Side-chain changes in a minibinder against tRNA pseudouridine synthase A

The target is tRNA pseudouridine synthase A from Dinoroseobacter shibae, an enzyme that converts uridine to pseudouridine in tRNA. The site is built mostly from loops and mixes hydrophobic and charged side chains. All structures and binding outcomes here are computed, and none has been measured.

Target sequence: MPRFALKIEYDGAPFAGWQRQREQPSVQGAVEAALRGLQPDHAGIAAAGRTDAGVHALGQVAHVDLARDWDPFRLSEALNAHLRPAPVAVLAAARVGEDFHARFSALERSYLFRLLVRRAPATHDAGLVWRVMNPLDVEAMREGAKYLIGKHDFTTFRSTMCQAASPVKTLDEITIEESPRDAGTEFRFHLRARSFLHNQVRSIVGTLERVGAGAWDPADVKTALEARDRAACGPVCAPQGLYLRAVRYPEDPFKPA

Starting binder, 63 residues: GIRRYRVWAYDEDLGKYFSLNVEGDIDEEDLKDEFVELELTTIKTGNPIFLEVEREEIKIERL

Predicted starting complex, target first:
């Protein structure tokens, strides 16, 4: 059966996450409803990363098996016609082999976190950033972040409900970009790893915000990491600043021929 | 050592098992925990595949 990879962008604000729910809207549910418009008996869609409620994506990747061997561009246009006006869009589709799996074939995920510092509330992007009122020391946050790079036991930074995955992960990158705006300053956190624990990114950002605010010293990040205890972590920050930015594969399925 | 297997990993999004023929170094110690992390190579294409699943969500059969 023909398999297609889909590159999907979405605003997560109206959704209870990626994963289909019984009674709440989900991104998976929206895409599957659009797929039913093309093939009522489709077998479902599988994603590279499940995003929590309110979390966005710039480049989620999913795969689907369809009976028809679609032209990939036509498939993306047909899906988008059925998706409107939902804030979910297929940016690209590609024909892939049967041993491609959106989740298990992925080499790497990258995340963007948008943190806005200003005393006035967010407006145009209120559901798209985590806004905090008080100034943050970016150099302190960068110093704290350096302790998190590499292979560690990340028990401190995972959800208390995440009991089943190994807490040992390798964080390949965490960098903080400072970007002035017309009003306020936006900090962009860039994180890259093969895989992440549940709430890991939001726990890291919440902790680094405590460092930036002066409530923690940068070295307290190392102390928290080494505690291997969720209680040692800073607070889990709000989800609306978080974006699944990209998923990398051995061969980019969306690269033009 | 490196051996060949058929693996079935449960996909929660689809509610079914995904399966392929792979090769890799899987020993009994890799399978003792509640969660399994395996780095394997697909036989058909030679691409890496990474299985991070609950032990009860994976089935492994040596070829």
């Amino acid at each position: 059966m023909p398999r297609f990879a889909l590159k999907i962008e979405y605003d997560g604000a109206p959704f209870a996450g990626w994963q289909r729910q019984r009674e709440q809207p989900s991104v998976q549910g929206a895409v599957e409803a659009a797929l039913r418009g093309l093939q009522p008996d489709h077998a479902g869609i599988a994603a590279a990363g499940r995003t929590d409620a309110g979390v966005h994506a710039l480049g989620q990747v999913a795969h689907v098996d369809l009976a028809r061997d679609w032209d990939p561009f036509r498939l993306s246009e047909a899906l988008n016609a059925h998706l409107r006006p939902a804030p979910v869009a297929v940016l690209a589709a590609a024909r892939v082999g049967e041993d491609f799996h959106a989740r298990f074939s992925a080499l790497e995920r990258s995340y963007l976190f948008r943190l806005l510092v200003r005393r006035a509330p967010a407006t145009h992007d209120a559901g798209l950033v985590w806004r905090v009122m008080n100034p943050l020391d970016v150099e302190a946050m960068r110093e704290g972040a350096k302790y998190l790079i590499g292979k560690h036991d990340f028990t401190t930074f995972r959800s208390t409900m995440c009991q089943a995955a190994s807490p040992v992960k390798t964080l390949d990158e965490i960098t903080i970009e400072e970007s002035p705006r017309d009003a306020g300053t936006e900090f962009r956190f860039h994180l890259r790893a093969r895989s992440f624990l549940h709430n890991q990114v939001r726990s890291i950002v919440g902790t680094l915000e405590r460092v930036g605010a002066g409530a923690w010293d940068p070295a307290d990040v190392k102390t928290a990491l080494e505690a291997r205890d969720r209680a040692a972590c800073g607070p889990v920050c709000a989800p609306q600043g978080l974006y699944l930015r990209a998923v990398r594969y051995p061969e980019d399925p969306f690269k033009p021929a | 050592g490196i051996r060949r297997y058929r693996v079935w990993a449960y996909d929660e999004d689809l509610g079914k098992y995904f399966s392929l023929n792979v090769e890799g170094d899987i020993d009994e110690e890799d399978l003792k925990d509640e969660f399994v992390e395996l780095e394997l190579t697909t036989i058909k294409t030679g691409n890496p595949i990474f299985l991070e699943v609950e032990r009860e969500e994976i089935k492994i059969e040596r070829l």

In the starting model, the binder's fourth strand runs past target F104, L107 and R194, while residues from its first two strands meet target H101 and F104. The loop between those two strands reaches target G44 to R50. Each step alters the parent sequence, meaning the best design so far, and is compared with it.

Step 1 changes N to I at position 47 and E to Y at position 54, and comes out far behind in the prediction. In the parent sequence, binder N47 rests against target P250 and binder E54 has no lasting partner. The variant cannot be placed reliably, so contacts do not explain the loss or identify the change responsible.

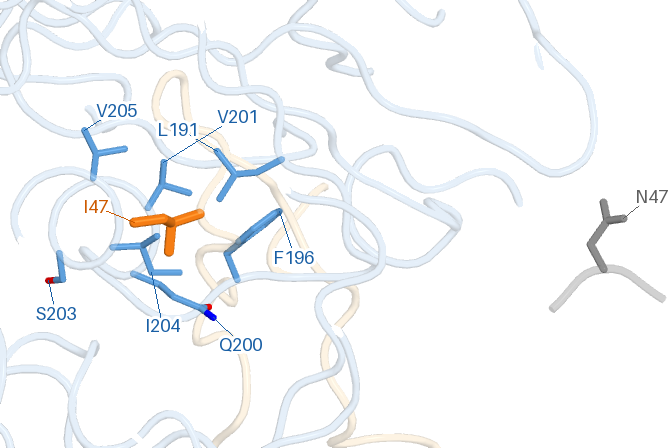
N to I at position 47, overlaid on the parent pose near target F196, Q200 and I204, with the old side chain gray, the new one orange and target residues blue. The close-ups each come from a single predicted structure, whose polar contacts are dashed; the text goes by what most predictions agree on, which may be fewer bonds.

Step 2 changes L to I at position 14 and F to Y at position 18, giving a large predicted loss. Binder L14 lies along target G44, I45 and A46, and binder F18 against target D99, H101 and F104. Tyrosine's added hydroxyl might fit poorly there, but the variant has no dependable modelled position to confirm this. The starting sequence remains the parent.

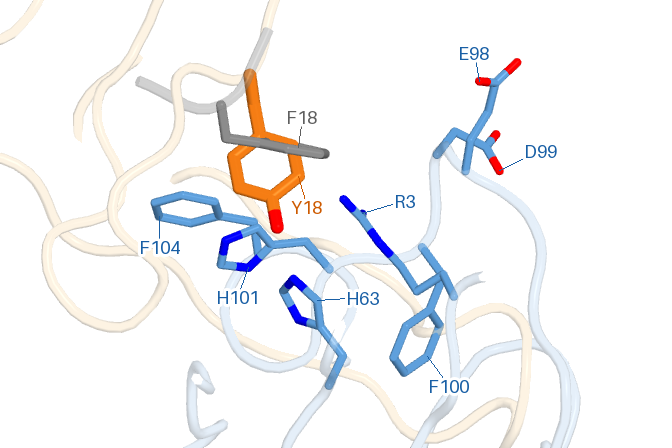
F to Y at position 18, overlaid on the parent pose beside target D99, F100, H101 and F104.

Step 3, T to N at position 42 with E to K at position 54, comes out ahead in the prediction. Binder T42 only grazes target D99, whereas the longer amide of N42 hydrogen-bonds to it, and binder K54 finds a contact with target Q163. Either may help outweigh the hydrogen bonds lost from binder D13 to target Q28 and from binder T45 to target D99. Both changes are kept.

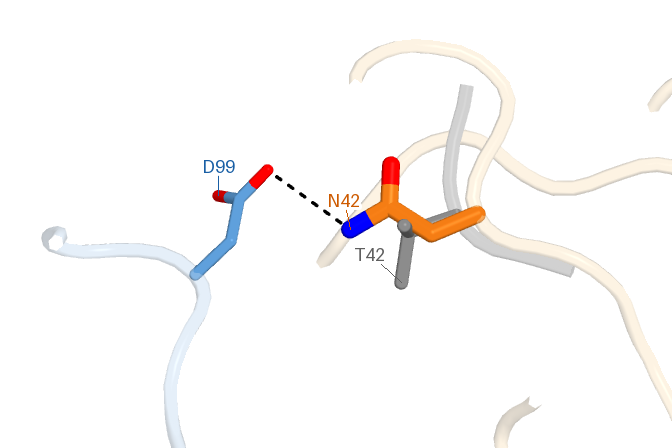
T to N at position 42, beside target D99.

Step 4 changes F to I at position 50, and the design is more likely to bind, by the model. Both side chains contact target L107 and R194, but I50 also restores a backbone hydrogen bond to target F104, present at the start and missing in the parent. Binder F35 adds contact with target S166. Isoleucine favors strands, so it may steady this one while preserving hydrophobic contact. It joins the parent sequence.

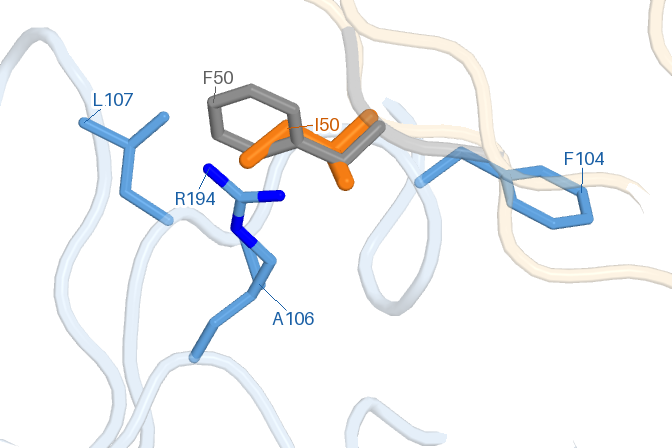
F to I at position 50, with target F104, L107 and R194.

Step 5 changes E to H at position 52 and brings a predicted loss. Binder E52 forms a salt bridge with target K169 and hydrogen bonds with target S195 and, through the backbone, R103. Histidine trades these for contact with target A165, and the backbone bond of binder I50 disappears too. A mostly neutral ring is probably a poor substitute for a carboxylate beside lysine.

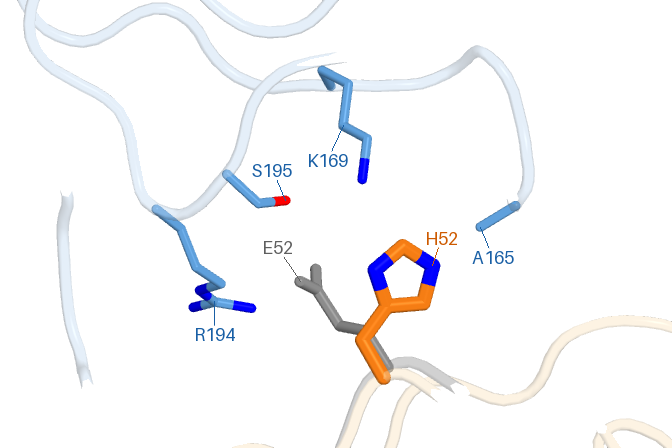
E to H at position 52, among target A165, K169, R194 and S195.

Step 6 combines I to M at position 50 with L to S at position 51, and falls far behind in the prediction. The parent's pair covers target L107, R194 and F104, while the variant finds no reliable placement. Small, polar serine may leave target F104 poorly covered, though the two changes cannot be separated.

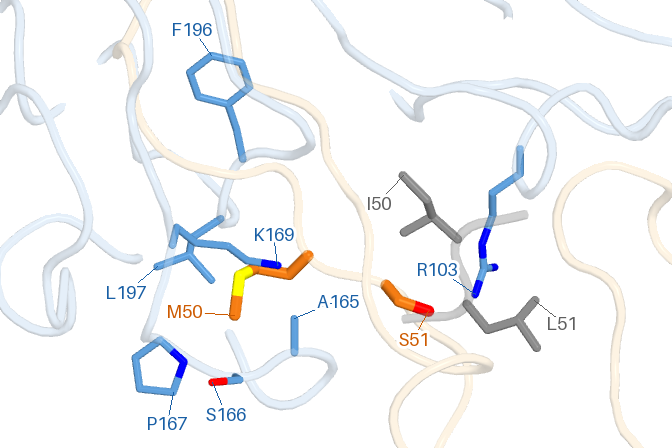
I to M at position 50 and L to S at position 51, overlaid on the parent pose near target R103, K169 and F196.

Step 7 changes F to Q at position 18, making the design much less likely to bind, by the model. The ring spans target D99, H101 and F104, whereas glutamine reaches only H101. Binder N42 also loses its bond to target D99, and binder V53 leaves target F104. The broad aromatic face appears to support neighboring contacts as well as its own.

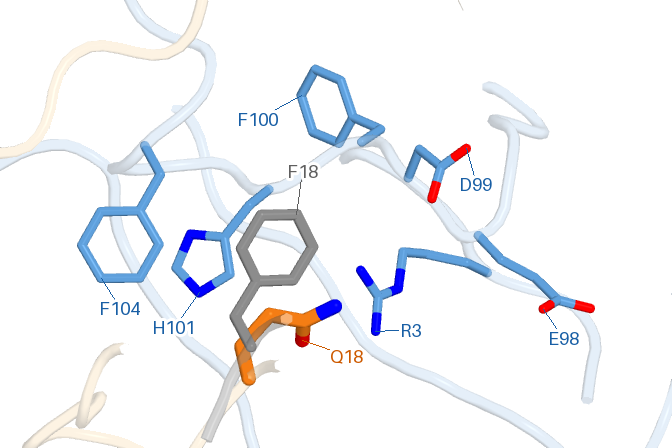
F to Q at position 18, with target D99, H101 and F104.

Step 8, D to L at position 13, is a large predicted loss. Binder D13 touches target A46, hydrogen-bonds to the backbone of target A47 and pairs with target R50. Leucine merely rests on A47. Its side chain offers neither charge nor hydrogen bonding, which plausibly accounts for the result.

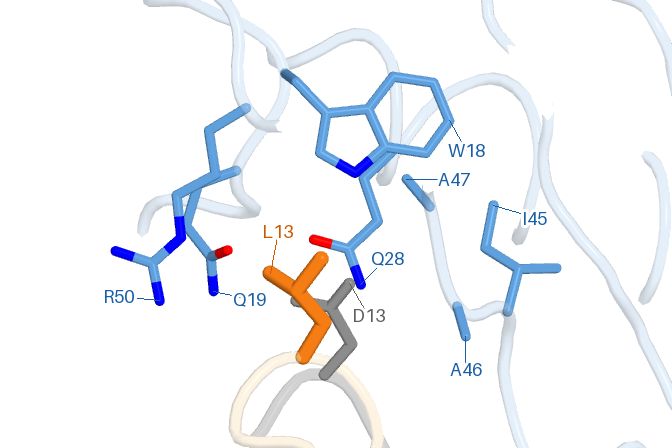
D to L at position 13, near target A46, A47 and R50.

Step 9 changes E to Q at position 37 and E to R at position 52, and the prediction puts it far behind. Binder E37 has only marginal contacts to lose. Binder R52 still hydrogen-bonds to target S195, but replaces the salt bridge to target K169 with a close approach of positive charges. Repulsion is a likely cause, although this pair does not isolate it.

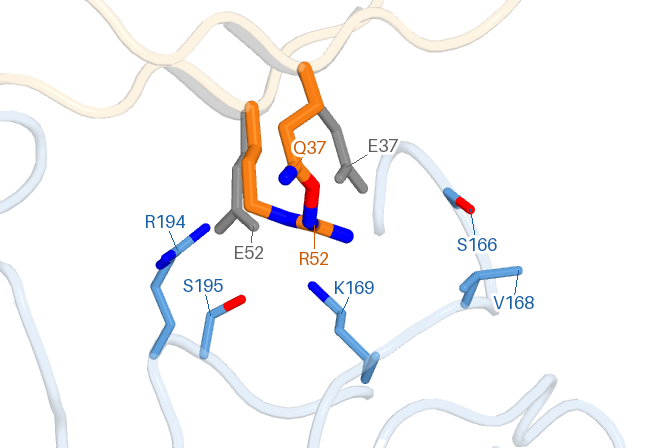
E to R at position 52 and E to Q at position 37, with target S166, K169, R194 and S195.

Step 10 changes L to I at position 14 alone and comes out about level in the prediction. Isoleucine covers the same target stretch, G44 to A46, and the parent sequence keeps leucine. This tolerance suggests that the loss in step 2 comes from the tyrosine or the combination, although the parent differs between the two steps.

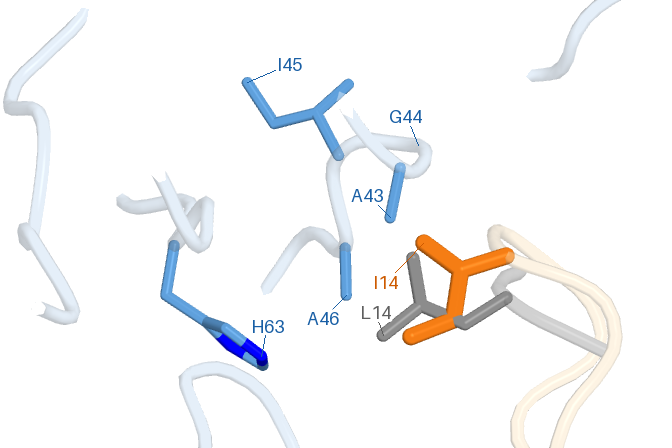
L to I at position 14, along target G44, I45 and A46.

Step 11 changes A to V at position 9 and P to E at position 48, for a predicted gain. Binder V9 offers target F104 a larger hydrophobic group, while binder E48 keeps proline's contact with target L107 but leaves P250. Binder F18 now reaches target F100, binder L20 meets target D99, and binder E52 adds a salt bridge to target R194. Backbone bonds to target R103 and F104 are lost, as is binder F35's contact with target Q163. Fuller packing or a strand freed of proline could be responsible, and both changes are carried forward.

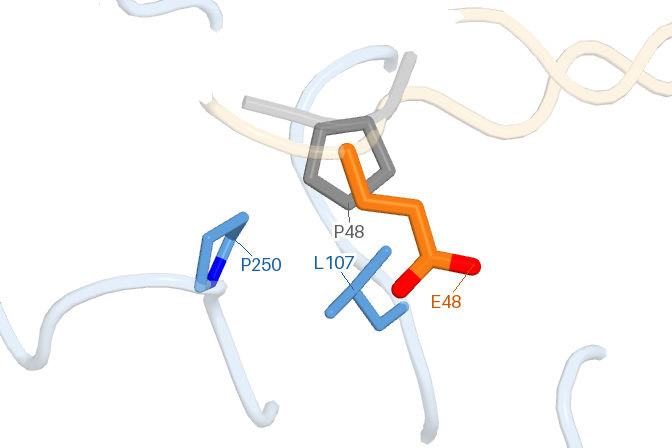
P to E at position 48, with target L107 and P250.

Step 12 changes E to K at position 52, and by the model binding becomes much less likely. The salt bridges to target K169 and R194 and the bond to target S195 vanish. Lysine bonds to the backbone of target F196 but sits close to the positive K169. This single change strongly suggests a preference for negative charge here.

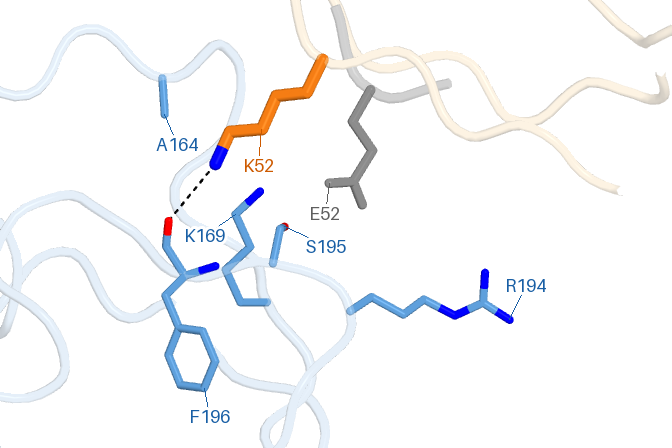
E to K at position 52, among target K169, R194, S195 and F196.

Step 13 changes E to Q at both positions 39 and 48, leaving the prediction essentially unchanged. Binder Q39 gives up the salt bridge to target R194, and binder Q48 still touches target L107. That bridge seems dispensable, perhaps because binder E52 also pairs with the same arginine. Neither change is kept.

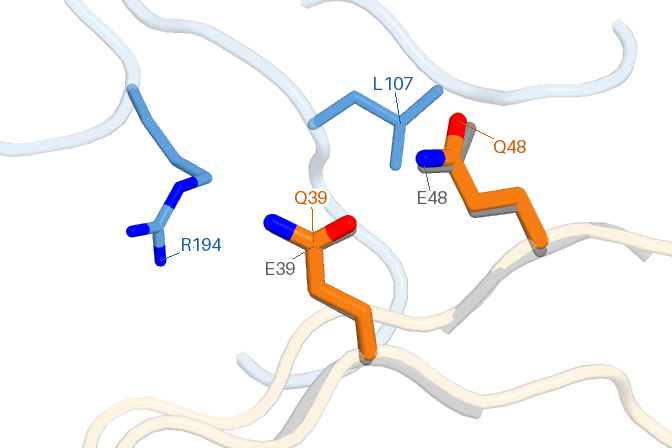
E to Q at positions 39 and 48, with target L107 and R194.

Step 14, Y to F at position 10, yields no clear predicted gain or loss. Either ring only brushes target R103 and F104, so the hydroxyl seems to contribute little. The parent sequence stands.

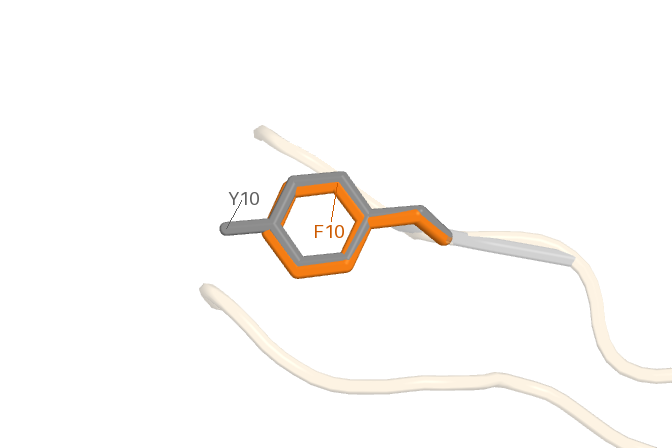
Y to F at position 10, with no target residue near enough to be drawn.

Step 15 changes F to T at position 35 and E to Y at position 52, and the predicted loss is large. Binder F35 covers target A164, A165 and S166, while threonine reaches only A165. Binder Y52 leans on target K169 and bonds to the backbone of target S166, but cannot form salt bridges. Reduced packing and lost charge may both matter.

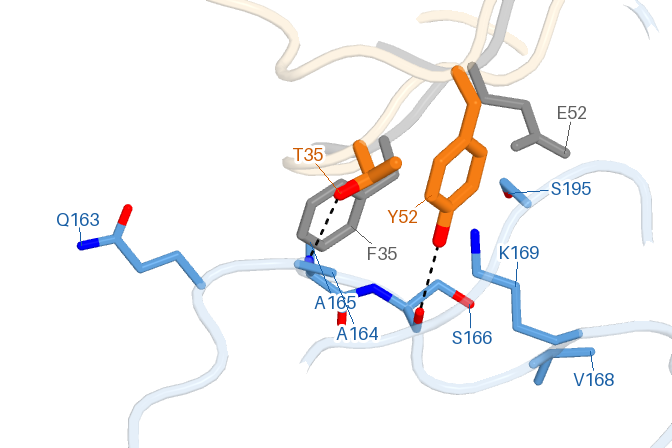
E to Y at position 52 and F to T at position 35, near target A164, A165, S166 and K169.

Step 16 changes N to T at position 42 and L to V at position 51, and comes out far behind in the prediction. Binder T42 maintains a hydrogen bond to target D99, but the shorter V51 hardly reaches target F104. Contacts with target F100 and P250 also go, along with the bridge from binder E52 to target R194. Poorer packing at position 51 is plausible, but position 42 may share the blame.

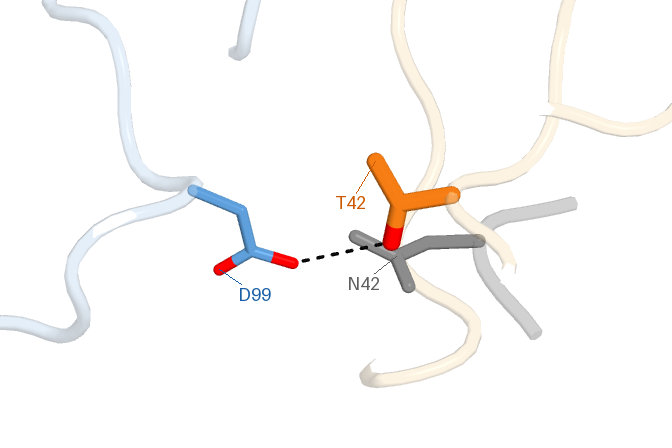
N to T at position 42, beside target D99.

The best design overall is the one from step 11, far ahead of the start in the prediction and with a confidently modelled interface. It carries the new residues V9, N42, E48, I50 and K54.

Final sequence: GIRRYRVWVYDEDLGKYFSLNVEGDIDEEDLKDEFVELELTNIKTGNEIILEVKREEIKIERL

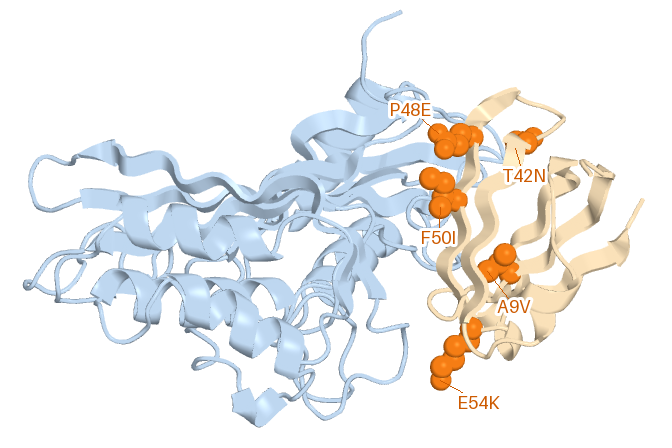
The final complex, with the target pale blue, the binder pale orange and the side chains that differ from the start as orange spheres.

The predictions favor hydrophobic cover for target F104 and L107: phenylalanine at binder position 18, isoleucine at 50 and probably leucine at 51. They also favor acids at two places, binder D13 facing target R50 and the A47 backbone, and binder E52 among target K169, R194 and S195. Binder N42 with K54, and V9 with E48, are supported only as pairs. Position 14 accepts leucine or isoleucine, position 10 accepts tyrosine or phenylalanine, and positions 39 and 48 tolerate glutamine. By the model, the things to avoid are removing or reversing the charge at 52, putting a hydrophobic residue at 13, replacing the ring at 18 with a flexible polar chain and, less certainly, shrinking the side chains at 35 and 51.